# A nanobody against a DUF982 domain-containing protein

The target, a DUF982 domain-containing protein: MENGPDKGFQQPVVISLDQGGEPIAVRNTRQATDLLLTQWPARRGPRHRDAVDACLKVLDGHRSTVDARNAFIEAAEEAGILVGESAH

The starting nanobody binder, numbered sequentially: QVQLVETGGGLVQPGGSLKLSCAASGSGLRIVGMGWYRQAPGKQRELVATMLYAGSIVSEDSVKGRFTISRDNAKNTVYLQMNSLKPEDTAVYYCNAAILGDLVEDYWGQGTQVTVSS

Predicted starting complex, target first:
């Protein structure tokens, strides 16, 4: 079960980009990195920077996905787009 | 200091091809993504394709299968091969580099015009 099509985060992080409010369930570090670098809101603070750094280190095998998930949550809170941290 | 140098734009017939090139220069660069955005008249700038540090490619659905992004890490250069061009692809194409410093900052080239016209 852990190696299904959405391996990565133990639980999804749900965000809502400012495009009509539709939520996005972010399920792994690659998806998180894509959003951070190509679709993030214009204000990019230090939590965004830390999330990018953490995600890249996970992709390089140097940090755990738990670390990337936590950093991503903090970046989403900073940007005001966090909806939820659990989707069961 | 980061400089992005773009080449390869031009006028082409529908169904034709172009290859764009963008080289990043500067010292101490932590490039976390490089790619291409485009802006047509009266529209917002939109992502075309970008290649992230670990090799992931993010691209717009309307260009998948027609546009291919590649890079040469030794030269900090990204390429966009554009095939099967359509009039709707007409836009100014901007090179983008995302660089990790105290913040993540986007740097932009001056843009190169691509015109697809019969």
């Amino acid at each position: 079960m852990e190696n299904g099509p959405d391996k990565g985060f133990q639980q999804p992080v749900v965000i809502s980009l400012d495009q009509g409010g539709e939520p996005i369930a972010v399920r792994n570090t690659r998806q998180a990195t894509d959003l951070l670098l190509t679709q993030w809101p214009a204000r990019r603070g230090p939590r965004h920077r830390d999330a990018v750094d953490a995600c890249l280190k996970v992709l390089d095998g140097h940090r755990s996905t738990v670390d990337a998930r936590n950093a991503f949550i903090e970046a989403a809170e900073e940007a005001g787009i966090l909806v939820g941290e659990s989707a069961h | 200091q980061v400089q992005l140098v773009e080449t390869g734009g031009g006028l082409v017939q529908p169904g034709g091809s172009l290859k764009l090139s963008c080289a990043a220069s500067g010292s101490g660069l932590r490039i976390v993504g490089m790619g291409w955005y485009r802006q047509a008249p009266g529209k917002q700038r939109e992502l075309v394709a970008t290649m992230l540090y670990a090799g992931s490619i993010v691209s717009e659905d309307s260009v998948k299968g027609r546009f291919t992004i590649s890079r040469d890490n030794a030269k900090n250069t990204v390429y966009l091969q554009m095939n099967s061009l359509k009039p709707e692809d007409t836009a100014v194409y901007y090179c983008n580099a995302a660089i990790l410093g105290d913040l993540v900052e986007d740097y932009w080239g001056q843009g190169t015009q691509v015109t697809v016209s019969s």

Every structure and effect on binding described here comes from computation rather than experiment.

## The CDR3 tip

The binder's Leu103 rests against the target's Gly45 and Pro46. Suppose L103Q is introduced: what happens to binding?

Probably little change, and the starting design remains the parent sequence. Gln103 only grazes the target's Arg49, and the binder's Asp106 loses its salt bridge to target Arg44. New contacts, including a hydrogen bond from binder Tyr53 to target Asp60, may compensate.

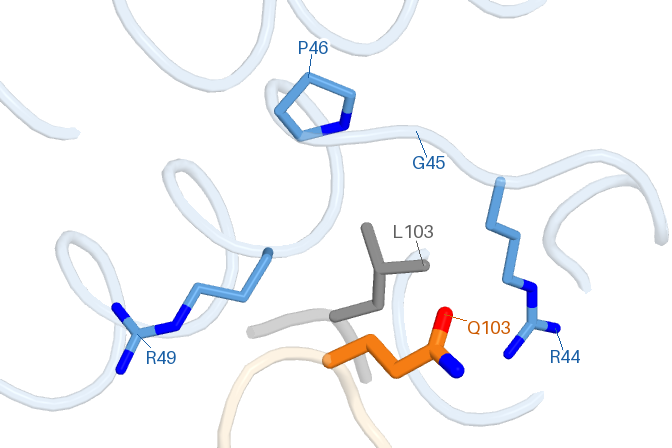
L103Q near target Arg44, Gly45, Pro46 and Arg49, with the old side chain gray, the new one orange and target residues blue. Throughout, dashed lines are the polar contacts of just the one model drawn; the discussion ignores those that don't recur across predictions.

## CDR2 and the target's helices

The binder's Leu52 lies against target Thr33, Asp34 and Leu37, and its Tyr53 against target Leu56. Would L52I+Y53S hurt binding?

No, it is predicted to help, and this mutant becomes the parent sequence. Ile52 keeps the same partners, while Ser53 hardly reaches Leu56. A branched side chain may fit better at 52, or a small one at 53; this mutant cannot separate the two.

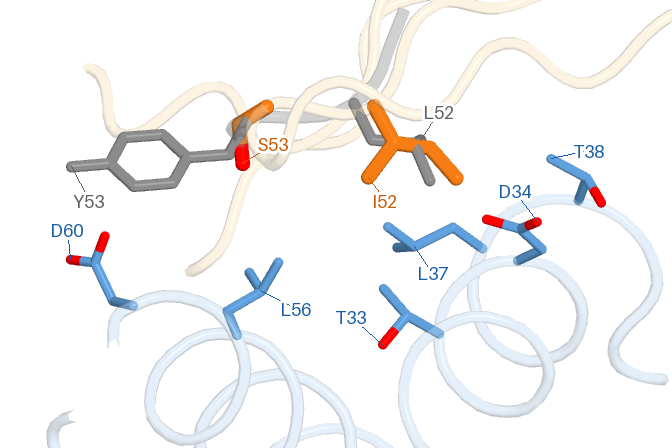
L52I+Y53S with target Thr33, Asp34, Leu37 and Leu56.

The binder's Ala54 sits against target Leu59. Is A54S a help, a hindrance, or neither?

A predicted help, and the edit joins the parent sequence. Ser54 lightly brushes the target's Arg30, Leu56 and Leu59. A hydroxyl may suit this partly polar spot, though such faint contacts explain little.

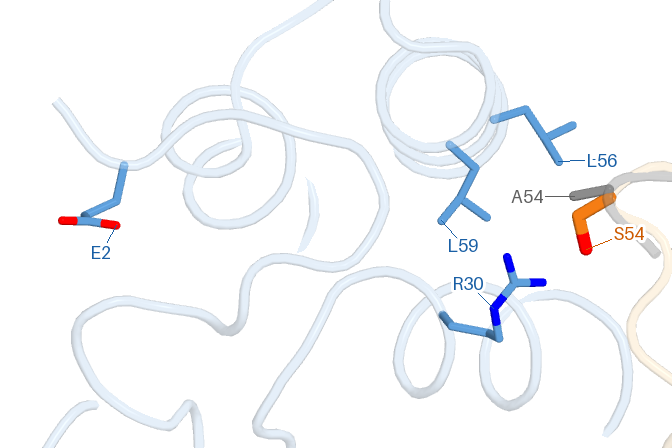
A54S with target Arg30, Leu56 and Leu59.

The binder's Ser53 grazes target Leu56, and its Ser56 hydrogen-bonds to target Asp34. Does S53Y+S56T favour binding or disfavour it?

The prediction strongly disfavours it, so the parent sequence stands. Tyr53 leans on Leu56, Thr56 bonds to the target's Arg30 instead of Asp34, and binder Val58 leaves target Thr38. The added bulk may unseat CDR2.

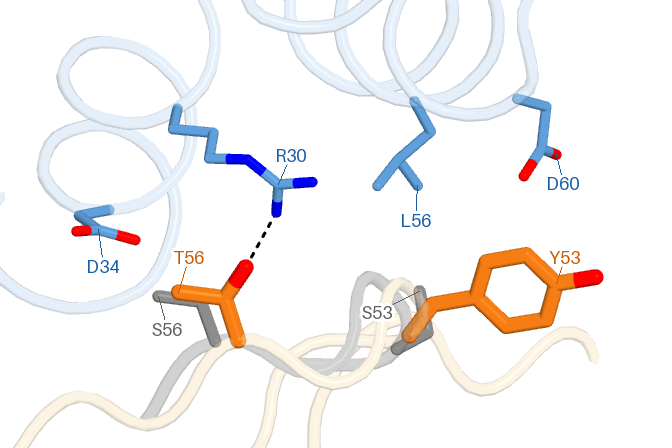
S53Y+S56T with target Arg30, Asp34, Leu56 and Asp60.

## Around CDR3 and CDR2

The binder's Asp102 makes only glancing contact with target Arg49. Is D102Y a gain or a loss for binding?

Seemingly a large loss in the model, and it is dropped. Tyr102 touches Arg49 just as faintly, so contacts do not explain it. Negative charge may matter near this arginine, or the ring may disturb the loop.

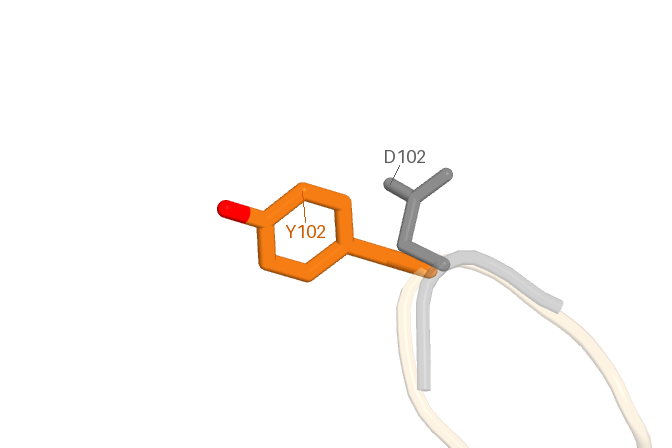
D102Y, with no target residue close enough to be drawn.

The binder's Ser53 still only skims target Leu56. True or false: compared with the parent sequence, S53Y alone changes binding very little.

False; predicted binding deteriorates, and serine stays. Tyr53 merely brushes target Asp60, and binder Val58 again loses target Thr38, suggesting that the ring shifts CDR2. The loss is smaller than with S53Y+S56T, so the threonine probably contributed there.

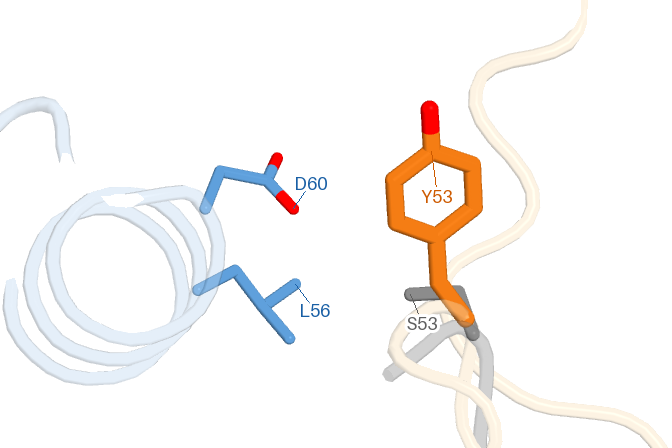
S53Y with target Leu56 and Asp60.

The binder's Ile52 contacts target Asp34 and Leu37, and its Leu103 contacts target Gly45 and Pro46. Suppose I52L+L103M is introduced: what happens to binding?

It would probably weaken sharply, and neither edit is kept. Both new residues retain those partners, and Leu52 even adds target Thr38, so the contacts offer no explanation.

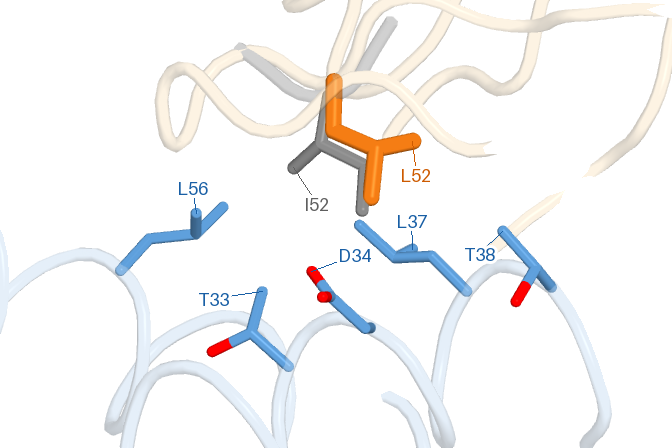
The I52L edit with target Thr33, Asp34, Leu37 and Thr38.

Would L103M alone, replacing the binder leucine that lies on target Gly45 and Pro46, hurt binding?

Yes, it is predicted to hurt, and leucine stays. Met103 touches the same two residues, so the cause is unclear, especially as glutamine was tolerated in the starting design. The milder loss than with I52L+L103M suggests that I52L carries its own cost in that pair.

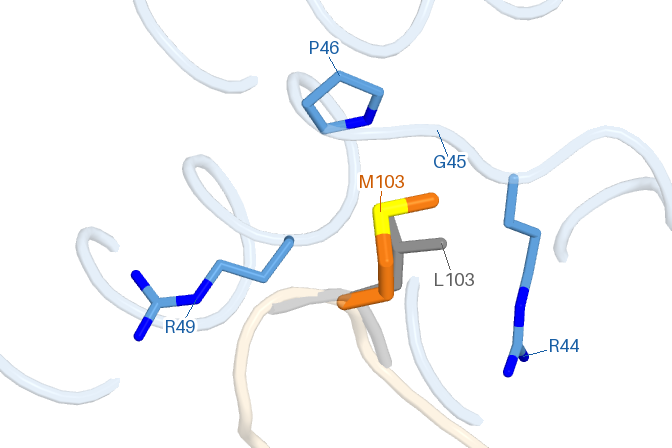
L103M with target Arg44, Gly45, Pro46 and Arg49.

The binder's Ser56 offers its hydroxyl to target Asp34. What is the verdict on S56T alone: help, hindrance, or neither?

A hindrance, by prediction, so it is set aside. Thr56 gives up the hydrogen bond and rests on the target's Arg30, while binder Val32 loses target Leu37. The extra methyl group probably keeps the hydroxyl from meeting Asp34.

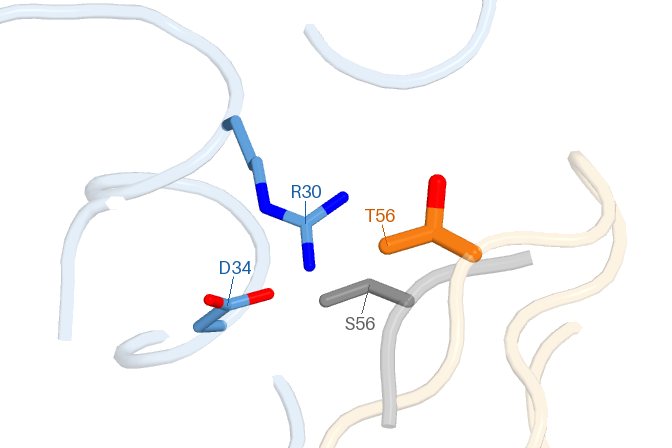
S56T with target Arg30 and Asp34.

The binder's Ser53 and Asp102 lightly touch target Leu56 and Arg49, respectively. Does S53Y+D102E favour binding or disfavour it?

The model disfavours it, and the parent sequence is unchanged. Tyr53 skims target Leu56 and Asp60, and Glu102 gets no firmer hold on Arg49. S53Y alone also loses ground, so the glutamate, which preserves the charge, need not be responsible.

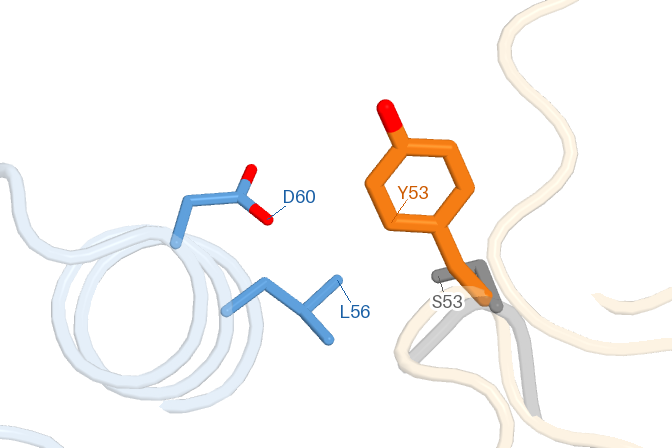
The S53Y edit with target Leu56 and Asp60.

The binder's Asp102 grazes target Arg49, while its Leu103 covers target Gly45 and Pro46. Is D102E+L103M a gain or a loss?

A predicted loss, and both edits are discarded. The contacts stay as they were. The outcome resembles that of L103M alone, so glutamate brings no evident rescue or further harm.

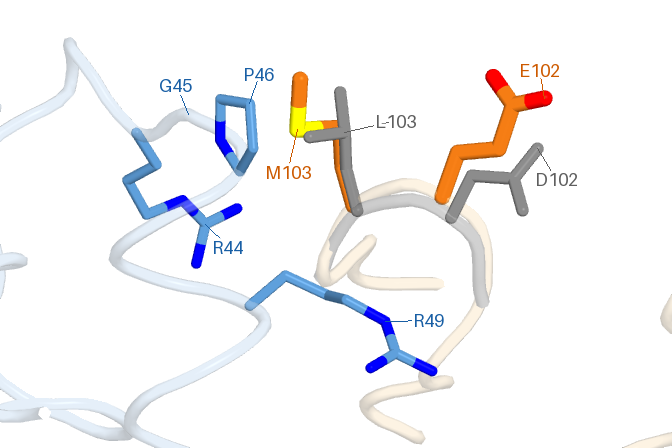
D102E+L103M with target Arg44, Gly45, Pro46 and Arg49.

The binder's Ile52 sits on target Asp34 and Leu37, with its Ser53 just reaching target Leu56. True or false: I52L+S53Y changes binding very little.

False; binding is expected to deteriorate, so the parent sequence holds. Leu52 adds target Thr38, Tyr53 presses on Leu56 and hydrogen-bonds to target Asp60, and binder Ser54 bonds to Asp34. However, binder Val58 loses both Asp34 and Thr38. The new bonds apparently do not repay the rearrangement of CDR2.

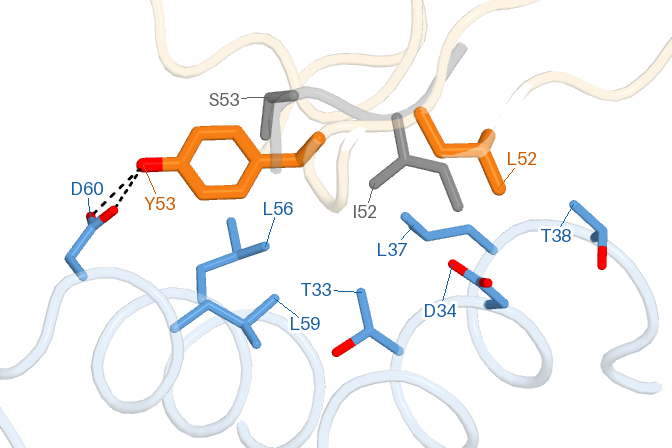
I52L+S53Y with target Asp34, Leu37, Thr38, Leu56 and Asp60.

## CDR1

The binder's Val32 nestles against target Leu37 and Leu56. Suppose V32F is introduced: what happens to binding?

It would likely weaken greatly, and valine stays. The mutant cannot be placed reliably on the target, so its contacts are unknown. Phenylalanine is hydrophobic too, but probably too large for the space by these leucines.

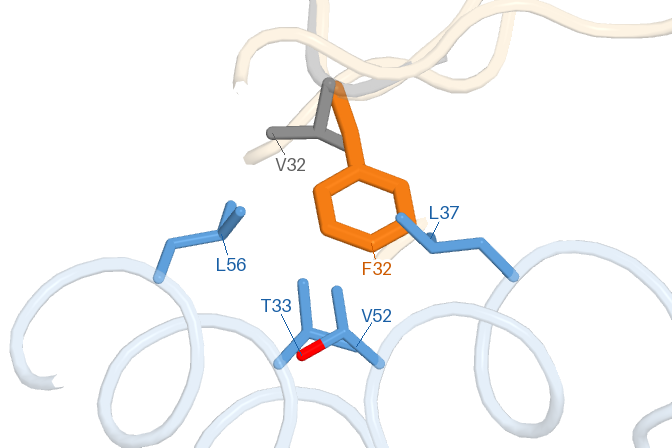
V32F laid onto the parent sequence's pose, with target Thr33, Leu37, Val52 and Leu56.

The binder's Arg30 forms a salt bridge with target Asp53 but also lies near the like-charged target Arg49. Would R30E hurt binding?

Yes, it is predicted to hurt badly, and arginine stays. No dependable binding pose emerges. Reversing the charge might ease repulsion from Arg49, but it would presumably turn the attraction to Asp53 into repulsion.

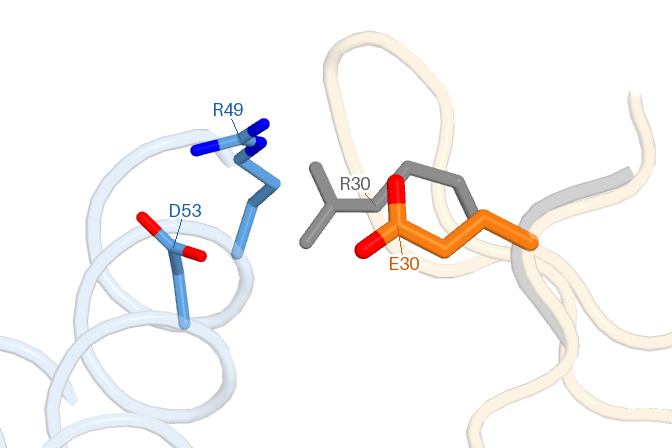
R30E laid onto the parent sequence's pose, with target Arg49 and Asp53.

## CDR3 and CDR2 across the helical face

The binder's Leu100 fits against target Arg49, Val52 and Asp53, and its Leu103 against target Gly45 and Pro46. Is L100W+L103N a help, a hindrance, or neither?

A major hindrance in the prediction, and it is not kept. The model finds no trustworthy arrangement for the complex. Tryptophan may crowd the helix, though a contribution from asparagine cannot be excluded.

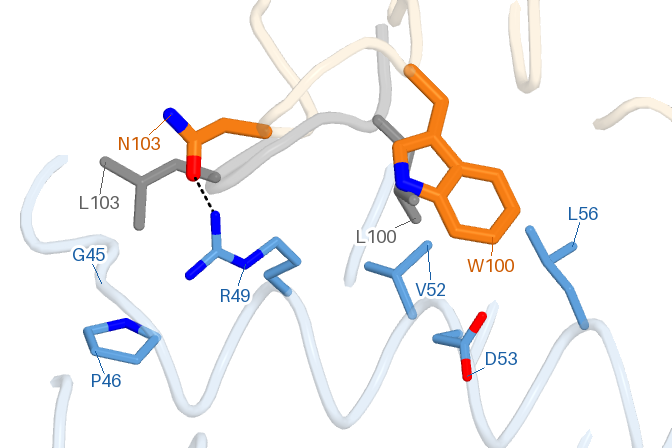
L100W+L103N with target Gly45, Pro46, Arg49, Val52 and Asp53.

The binder's Ser54 brushes the target's Arg30, Leu56 and Leu59, and its Ala98 scarcely reaches target Leu37. Does S54T+A98M favour binding or disfavour it?

The prediction favours it, and this mutant becomes the parent sequence. Thr54 rests on target Thr33, hydrogen-bonds to target Asp34 and makes a backbone hydrogen bond with the target's Arg30. Met98 settles against Leu37. Binder Ile52 gains target Thr38 and binder Val104 gains target Arg44, though binder Val58 loses Asp34. Polar anchoring and fuller hydrophobic packing could both help, but neither edit is tested alone.

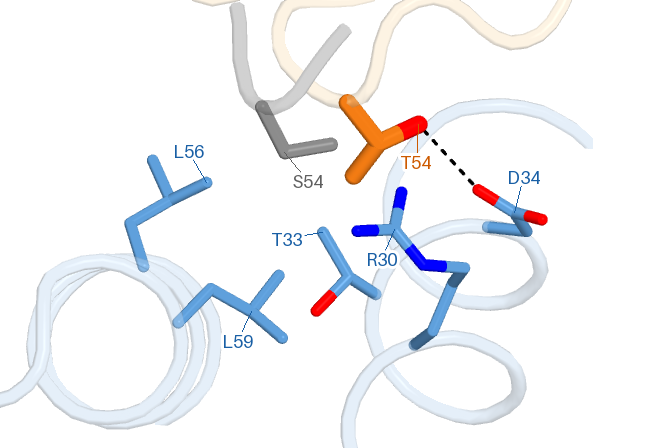
The S54T edit with target Arg30, Thr33 and Asp34.

The binder's Ser56 hydrogen-bonds to target Asp34, and its Asp106 forms a salt bridge with target Arg44. Is S56Y+D106L a gain or a loss?

Seemingly a loss, as computed, so neither edit is adopted. Tyr56 lies against Asp34 and target Thr38 without the hydrogen bond, and Leu106 finds no stable partner. Losing either polar link could be responsible.

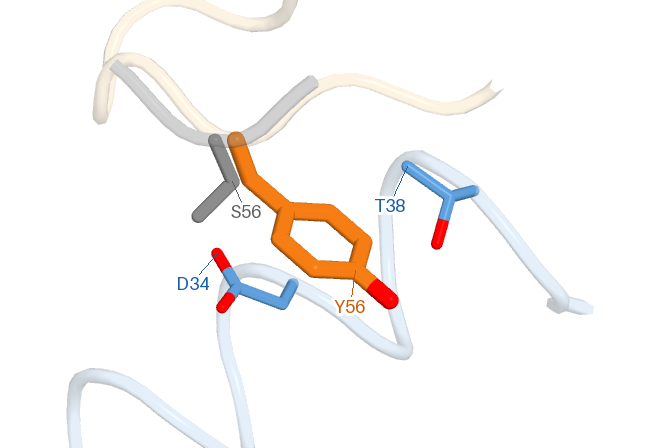
The S56Y edit with target Asp34 and Thr38.

## The whole interface

The best design carries L52I+Y53S+A54T+A98M relative to the start. It is predicted to bind far better, with a confidently modelled interface.

Its sequence is: QVQLVETGGGLVQPGGSLKLSCAASGSGLRIVGMGWYRQAPGKQRELVATMISTGSIVSEDSVKGRFTISRDNAKNTVYLQMNSLKPEDTAVYYCNAMILGDLVEDYWGQGTQVTVSS

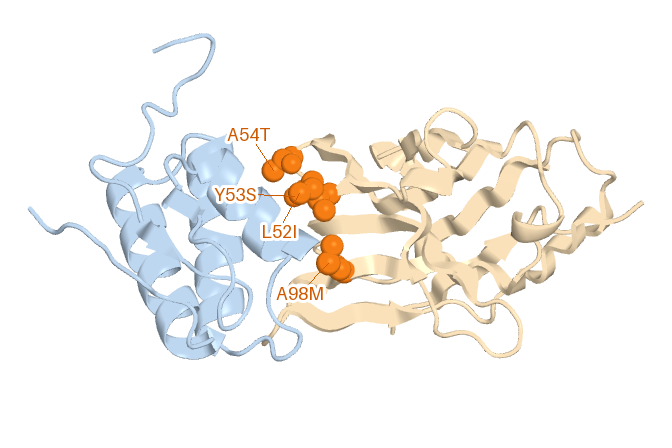
The final complex, with the target pale blue, the binder pale orange and side chains that differ from the start as orange spheres.

The predictions favour well-fitted hydrophobic side chains on the target's helices. Binder Val32, Ile52 and Met98 gather around target Leu37, binder Val58 meets target Thr38, and binder Leu100 and Val104 cover target Arg49 and Val52. On the neighbouring target loop, binder position 103 does better with leucine than methionine, although glutamine appears tolerable.

Around that packing, the models favour small hydroxyl-bearing residues in the binder's CDR2: Ser53, plus Thr54 and Ser56, which both bond to target Asp34. They also favour binder Arg30 opposite target Asp53 and an acidic residue at binder position 102. The best design retains a backbone hydrogen bond from binder Gly101 to target Arg49 and the salt bridge from binder Asp106 to target Arg44, though neither is shown to be essential.

The predictions argue against reversing the charge at binder position 30, using threonine at 56, and placing aromatic rings at 32, 53 or 102. Rings at binder positions 56 and 100 are also suspect, but appear only in paired edits.